Researcher: The surface our minibinder covers on this DUF7674 family protein from Burkholderiales is mostly helical, with exposed hydrophobic side chains among charged ones.

The target is: MPKRDRSQLLRELKAAFPEITSQLNAEQGLLHFEVDVFRRFAQRAIFDGERDTAVQCFSLAATYLTEGNSAVRDAIDVSFIEPMEFGSPPNERRWAWEALPEVLKNAYVAFHRKSAV

The starting binder is: DEEEEEEKEAEKKIIQMEELLKLMFRLYERNRKDKAIALLKEIIEKAKAVAEKYGIDFELLEIMEELLEYMESQ

Here is the predicted structure of the unmutated complex.
């Protein structure tokens, strides 16, 4: 199957999360910066307790980490999952860590050498 | 005022670039050289755009370009 590319990712992000469209457009052409916009949106959902939104973000990120082309996979790995924060004791967002698809958990652990919780 | 708003926007872009630069260094420390290089290239491109748009002289831009050359030679 053909790998998913940057254009497909941006179209899906704008369709799923129209509220970040202007921020994505402001970074157009720089994939890591575009993915950082997505990451910051997901980060806010985690800390605000917006569970449905966070799970939706995680599902989309996992799809692109699995099915993206090399550039897209690198951007999700580097700019989405590696900088993600799940909180520190006593305010850990354990529900968000537990909701992460396995491919994203594995990428996080591969970089950080431990789970977030 | 318009000048103050522009300075705040430029500062936000600089902070974002600094955060991604820290991530780039962590990638390099973890022996993820190819990913670090790809990220650094985007940071350099962003820095050039920010410098041009806001009229800022980024001394770090030349340093980042030298770092990229060093990293690519390794």
């Amino acid at each position: 199957m053909p790998k998913r590319d940057r254009s497909q990712l941006l179209r899906e992000l704008k369709a799923a999360f129209p509220e970040i469209t202007s921020q994505l457009n402001a970074e157009q052409g720089l994939l890591h910066f575009e993915v950082d916009v997505f990451r910051r949106f997901a980060q806010r959902a985690i800390f605000d307790g917006e569970r449905d939104t966070a799970v939706q973000c995680f599902s989309l990120a996992a799809t692109y980490l699995t099915e993206g082309n090399s550039a897209v996979r690198d951007a999700i790995d580097v700019s989405f999952i590696e900088p993600m924060e799940f909180g520190s004791p006593p305010n850990e967002r354990r529900w968000a860590w537990e909701a992460l698809p396995e491919v994203l958990k594995n990428a996080y652990v591969a970089f950080h050498r431990k789970s977030a919780v | 005022d318009e000048e103050e708003e522009e300075e705040k926007e430029a500062e936000k872009k600089i902070i974002q670039m600094e955060e991604l630069l820290k991530l780039m260094f962590r990638l390099y420390e973890r022996n993820r050289k190819d990913k670090a290089i790809a990220l650094l290239k985007e940071i350099i491109e962003k820095a050039k755009a920010v410098a041009e748009k806001y009229g800022i002289d980024f001394e770090l831009l030349e340093i980042m370009e030298e770092l990229l050359e060093y990293m690519e030679s390794q």

How does the binder sit there?

Modeller: Two of its helices, joined by a loop, cover a patch around the target's L30, H32 and F33 and another around V78 and F111. Acidic target residues, including E27, D36, D74, D77 and E82, border them. Every structure and binding effect we discuss is computed, not measured. Each mutant is compared with the template, the best design up to that point.

Researcher: What does K46→I do in the binder's second helix?

Modeller: It is predicted to impair binding severely. K46 forms a salt bridge with the target's E27 and lies against L30 and F33, whereas the mutant cannot be placed reliably. Isoleucine keeps hydrophobic bulk but lacks lysine's reach and charge, which probably both matter here.

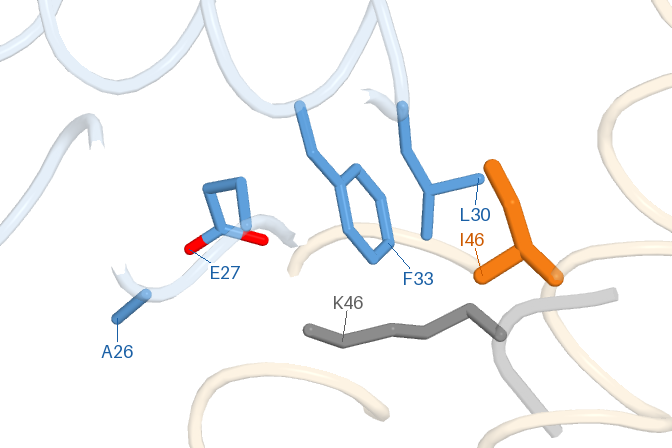
K46→I is shown near A26, E27, L30 and F33, with the old side chain gray, the new one orange and target residues blue. Each close-up shows one of several predicted models, with close polar atoms joined by dashes; the description keeps to bonds found in a majority of the models.

Researcher: And E42→Q, a turn earlier in that helix?

Modeller: Predicted binding is weaker. E42 nestles against the target's L30, L31, H32 and F33 and hydrogen-bonds to the backbone of L31 and H32. Glutamine keeps those bonds but loses the packing with L31. A charged carboxylate may accept backbone hydrogen bonds better than a neutral amide.

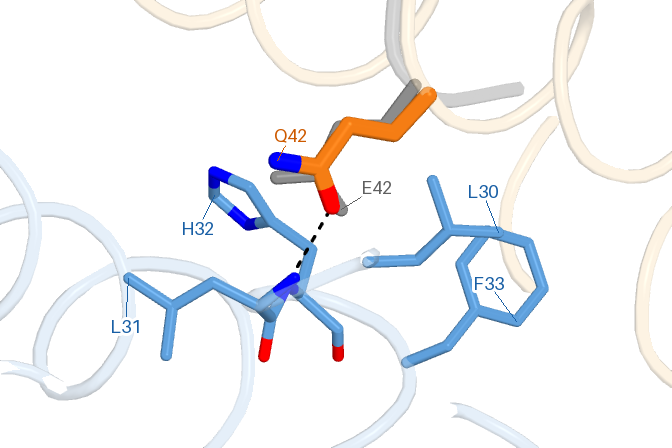
E42→Q is shown with the target's L30, L31, H32 and F33.

Researcher: What about K35→Y, near the start of the second helix?

Modeller: This is predicted to impair binding. K35 rests against the target's D74 and V78 and pairs with D77. Tyrosine keeps the packing and trades the salt bridge for a hydrogen bond to D74. Its rigid ring may be awkward at this polar edge.

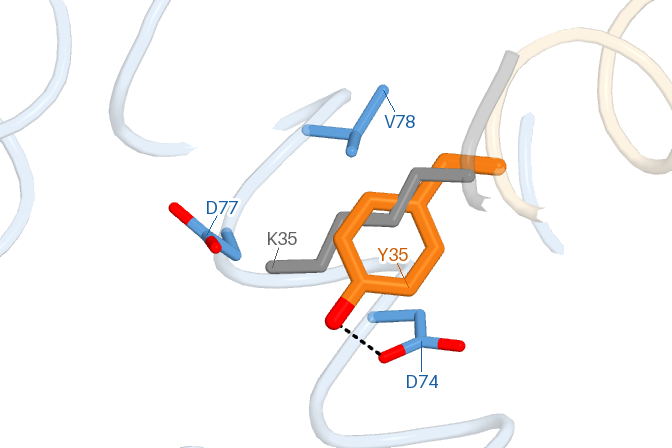
K35→Y appears beside the target's D74, D77 and V78.

Researcher: Suppose we make E42→A.

Modeller: Expected binding falls sharply. Alanine touches only the target's H32 and cannot make the backbone hydrogen bonds, which likely explains the loss. Elsewhere, the binder's L27 gains contact with F111, while its K35 loses contact with D74.

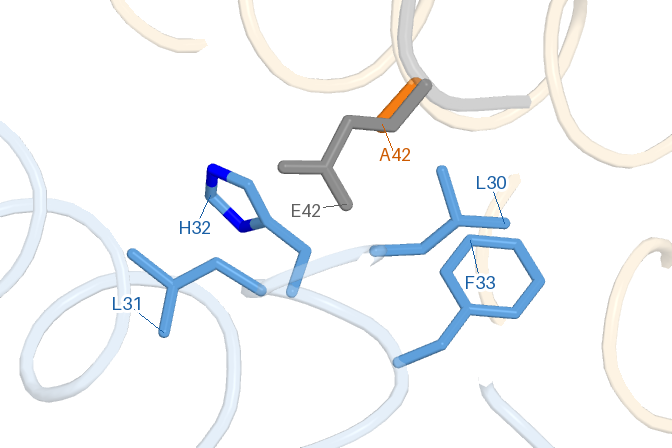
E42→A is drawn with the target's L30, L31, H32 and F33.

Researcher: How does K35→Q fare?

Modeller: It is predicted to improve binding, so it enters the template. Glutamine gives up the salt bridge to the target's D77 but hydrogen-bonds to D74 and stays against V78. Contact with F111 also passes from the binder's R26 to its L27. Since tyrosine bonded to D74 too, glutamine's smaller, flexible shape may be the advantage.

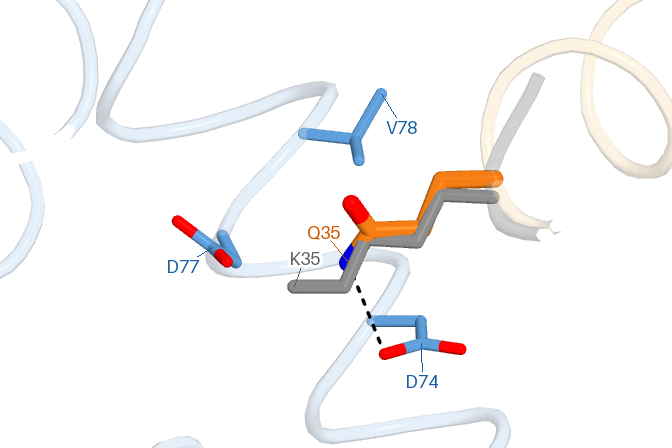
K35→Q is shown beside the target's D74, D77 and V78.

Researcher: What happens with I43→K in the second helix?

Modeller: The prediction is much poorer binding, with no dependable placement on the target. I43 sits against the target's F33, as do the binder's M17 and L20. Putting a charge into that hydrophobic cluster is probably costly.

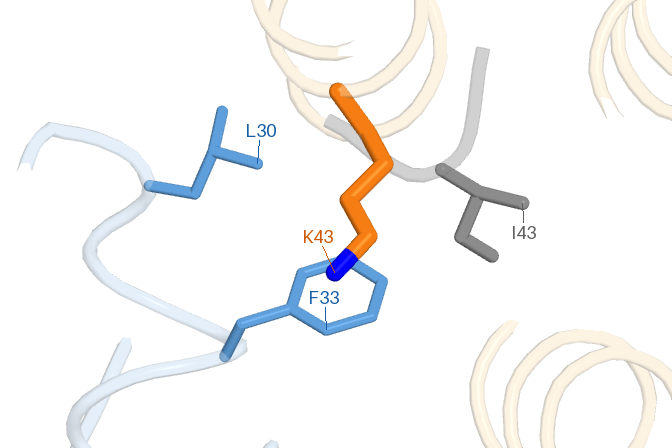
I43→K, laid onto the earlier design's pose, is shown with the target's L30 and F33.

Researcher: And L23→F + L27→R + E42→Y, spanning both helices?

Modeller: Together they are predicted to impair binding greatly, and the arrangement of the complex becomes uncertain. In the template, both leucines touch the target's V78, with L23 also reaching P83 and L27 reaching F111. Added bulk at 23, a charge at 27 or losing E42's hydrogen bonds could each hurt, but this mutant cannot separate them.

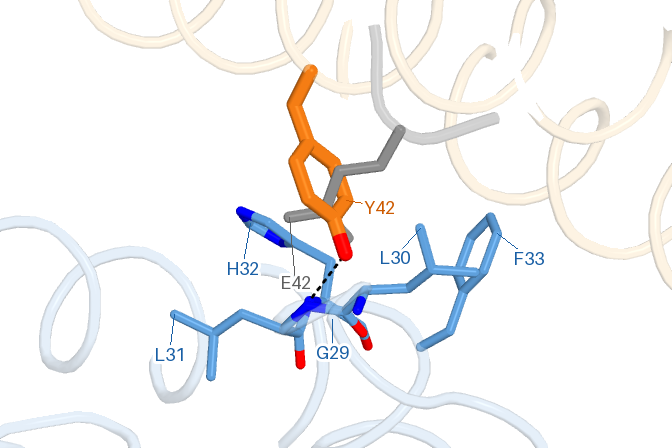
E42→Y is shown with the target's G29, L30, L31, H32 and F33.

Researcher: Then what does E42→Y do alone?

Modeller: It too is predicted to impair binding heavily, again leaving no trustworthy complex. Tyrosine probably cannot fit where glutamate meets the target's L31 and H32 backbone. This change could account for the previous result, so the effects of the other two remain unknown.

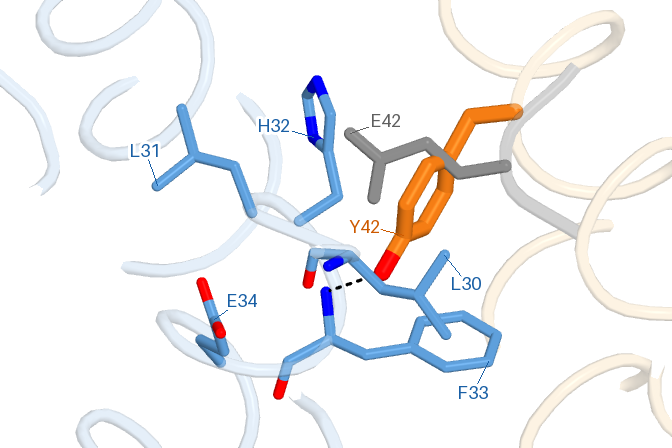
E42→Y appears with the target's L30, L31, H32, F33 and E34.

Researcher: What about Q16→R in the first helix?

Modeller: Predicted binding improves, and R16 joins Q35 in the template. Q16 touches the target's F33 and hydrogen-bonds to D36. Arginine instead lies against R40, bringing two positive charges together, and the binder's L27 loses contact with F111. These contacts do not explain the gain.

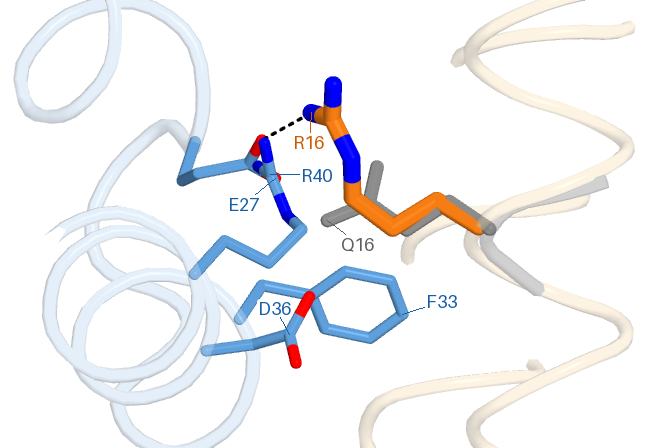
Q16→R is drawn with the target's E27, F33, D36 and R40.

Researcher: Back at position 35, how does Q35→R compare?

Modeller: It is predicted to impair binding. Arginine replaces the hydrogen bond to the target's D74 with salt bridges to D74 and D77, and it still touches V78. With lysine also behind glutamine, the site seems to prefer a compact, neutral side chain, perhaps because exposed salt bridges barely repay the cost of displacing water.

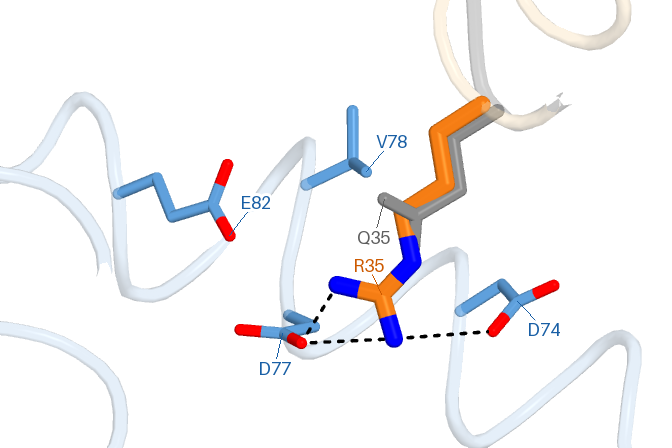
Q35→R is shown with the target's D74, D77, V78 and E82.

Researcher: Does E7→M, early in the first helix, make a difference?

Modeller: Predicted binding is essentially unchanged, and the template keeps E7. Neither side chain makes lasting contact with the target, so there is little at the interface to gain or lose.

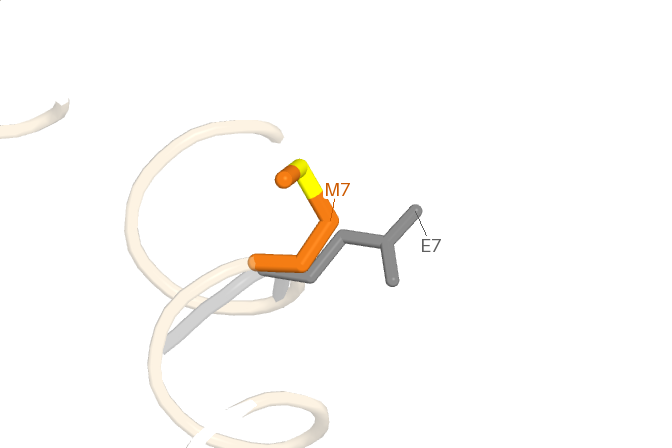
E7→M is shown with no target residue close enough to draw.

Researcher: And R32→H, in the binder's loop?

Modeller: That is predicted to impair binding markedly. R32 forms salt bridges with the target's D77 and E82, while histidine holds no stable contact. Shorter and mostly uncharged, it probably cannot engage this acidic patch.

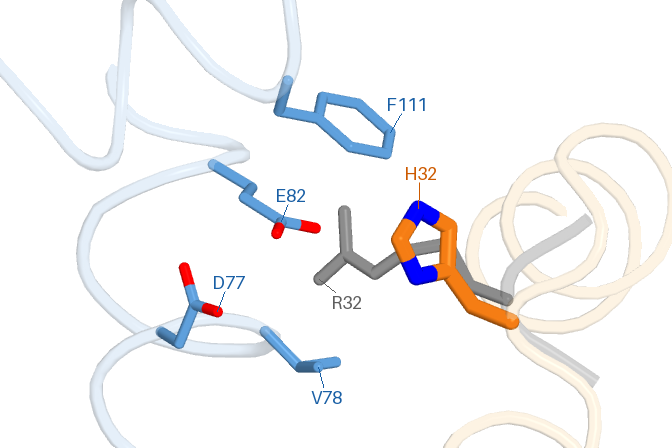
R32→H appears with the target's D77, V78, E82 and F111.

Researcher: What comes of E45→M in the second helix?

Modeller: Binding is expected to stay about level, so E45 remains. Glutamate only grazes the target's L30, and methionine settles against it. That extra hydrophobic contact at the rim seems to be worth little.

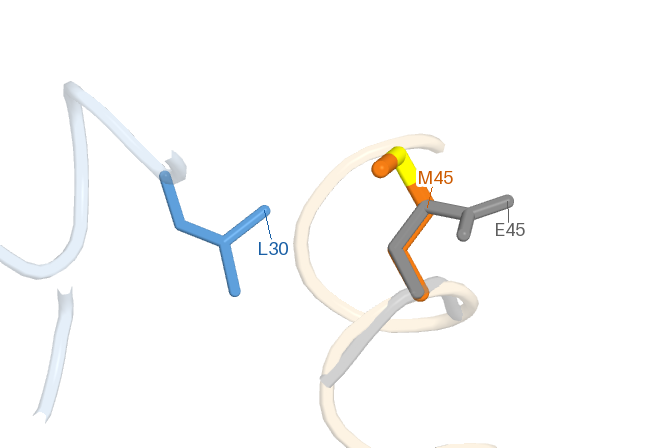
E45→M is shown beside the target's L30.

Researcher: How about L23→Q + E42→Q + I43→S?

Modeller: The combination is predicted to impair binding. Q23 exchanges leucine's packing against the target's V78 for hydrogen bonds to the V78 backbone and to E82. Q42 again loses packing with L31, and the small S43 hardly reaches F33. E42→Q was unfavorable alone on an earlier template and may contribute, but the individual shares are unresolved.

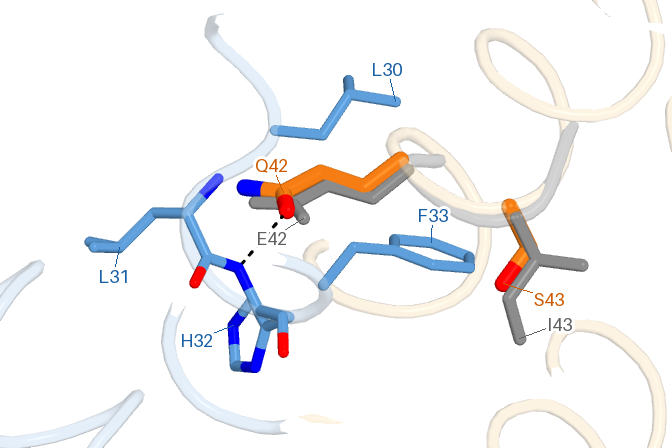
E42→Q and I43→S are drawn with the target's L30, L31, H32 and F33.

Researcher: What does Q35→Y do on the current template?

Modeller: The predicted loss of binding is large. Tyrosine lies against the target's D74 and V78 but this time makes no hydrogen bond to D74. That fits the idea that a bulky ring suits this spot less well than a flexible amide.

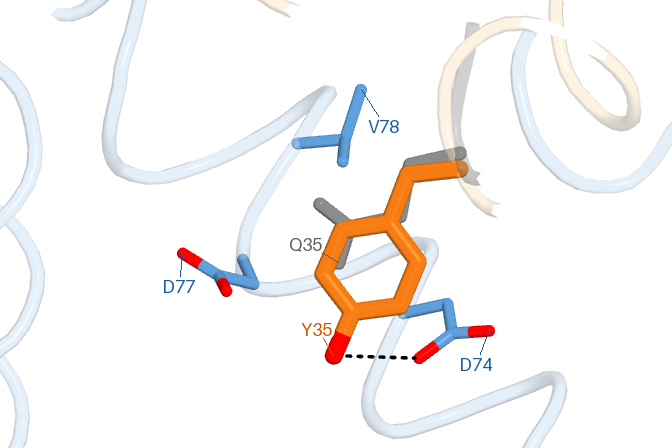
Q35→Y is shown with the target's D74, D77 and V78.

Researcher: And L23→A in the first helix?

Modeller: It is predicted to impair binding substantially. Alanine scarcely reaches the target's V78, and the binder's Q35 loses its contact there too. The binder's R32 switches from E82 to D74, its R26 picks up E82, and its L20 meets H32. These shifts apparently cannot make up for leaving V78 poorly covered.

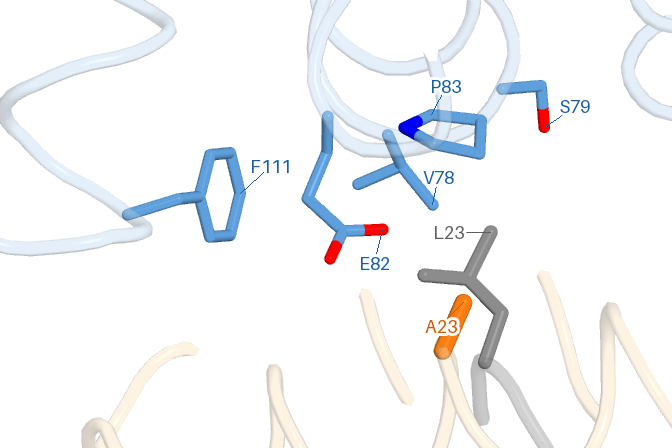
L23→A appears with the target's V78, S79, E82, P83 and F111.

Researcher: What is the result of K12→F + L23→Q + A49→N?

Modeller: This mutant is predicted to improve binding greatly, and all three changes enter the template. Q23 again replaces leucine's packing with hydrogen bonds to the target's V78 backbone and E82. F12 in the first helix and N49 in the second just brush R40 and L30, respectively, where their predecessors had no lasting contact. The binder's R16 gains a salt bridge to D36, though it also nears the positive R39, and its R32 loses the bridge to D77. Q23 is a plausible contributor, but no mutant isolates it.

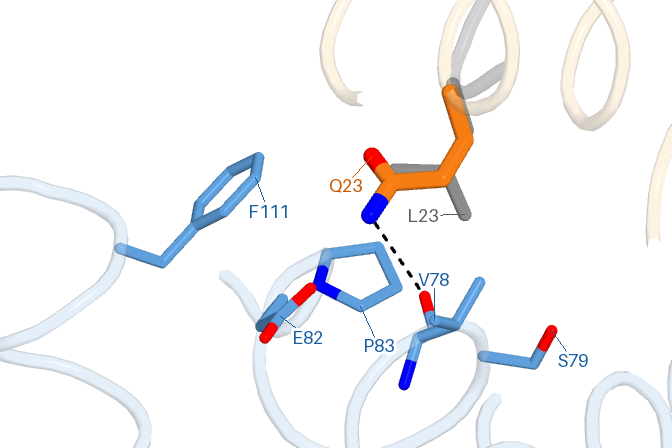
L23→Q is shown with the target's V78, S79, E82, P83 and F111.

Researcher: What about L20→H, also in the first helix?

Modeller: The predicted effect on binding is negligible, and L20 stays. Both side chains rest against the target's F33 and D36, suggesting that histidine's ring can cover this partly polar spot about as well.

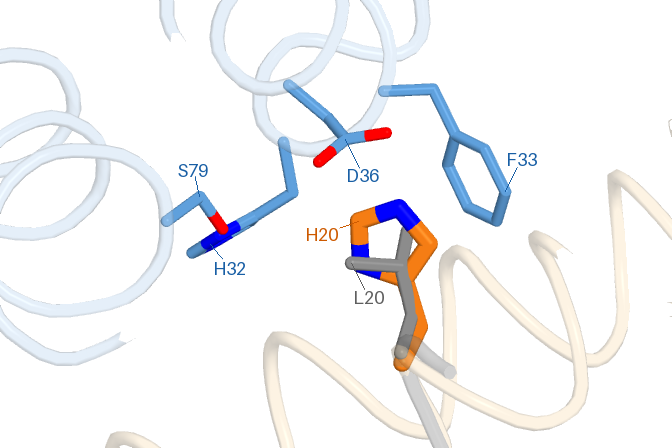
L20→H is drawn with the target's H32, F33, D36 and S79.

Researcher: Which design comes out best overall?

Modeller: The one carrying K12→F + Q16→R + L23→Q + K35→Q + A49→N. It is predicted to bind far better than the starting design, with a confidently modelled interface.

Its sequence is: DEEEEEEKEAEFKIIRMEELLKQMFRLYERNRKDQAIALLKEIIEKAKNVAEKYGIDFELLEIMEELLEYMESQ

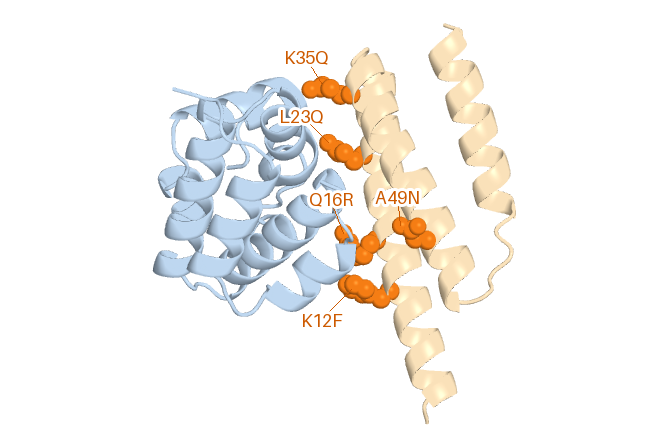
The final complex shows the target in pale blue and the binder in pale orange, with side chains that differ from the start as orange spheres.

Researcher: So what does this target want from a binder?

Modeller: Around the target's L30 to F33, the predictions favor glutamate at binder position 42 to meet the backbone, lysine at 46 to reach E27, and a hydrophobic residue at 43 against F33, alongside M17 and L20. Arginine is favored over glutamine at 16, and ends up paired with D36.

Around the target's V78, they favor arginine at 32 for the acidic patch and glutamine at 35 for D74. Position 23 seems to need enough length to reach V78, either leucine for packing or glutamine for hydrogen bonds, though glutamine's support comes only in combination with F12 and N49. The binder's L27 also covers V78, and its R26 and R30 cover F111.

The predictions argue against replacing E42 with glutamine, alanine or tyrosine, putting lysine at 43, shortening the side chains at 23, 32 or 46, and placing a ring or a long positive side chain at 35. Methionine at 7 or 45 and histidine at 20 are tolerated but bring no predicted gain.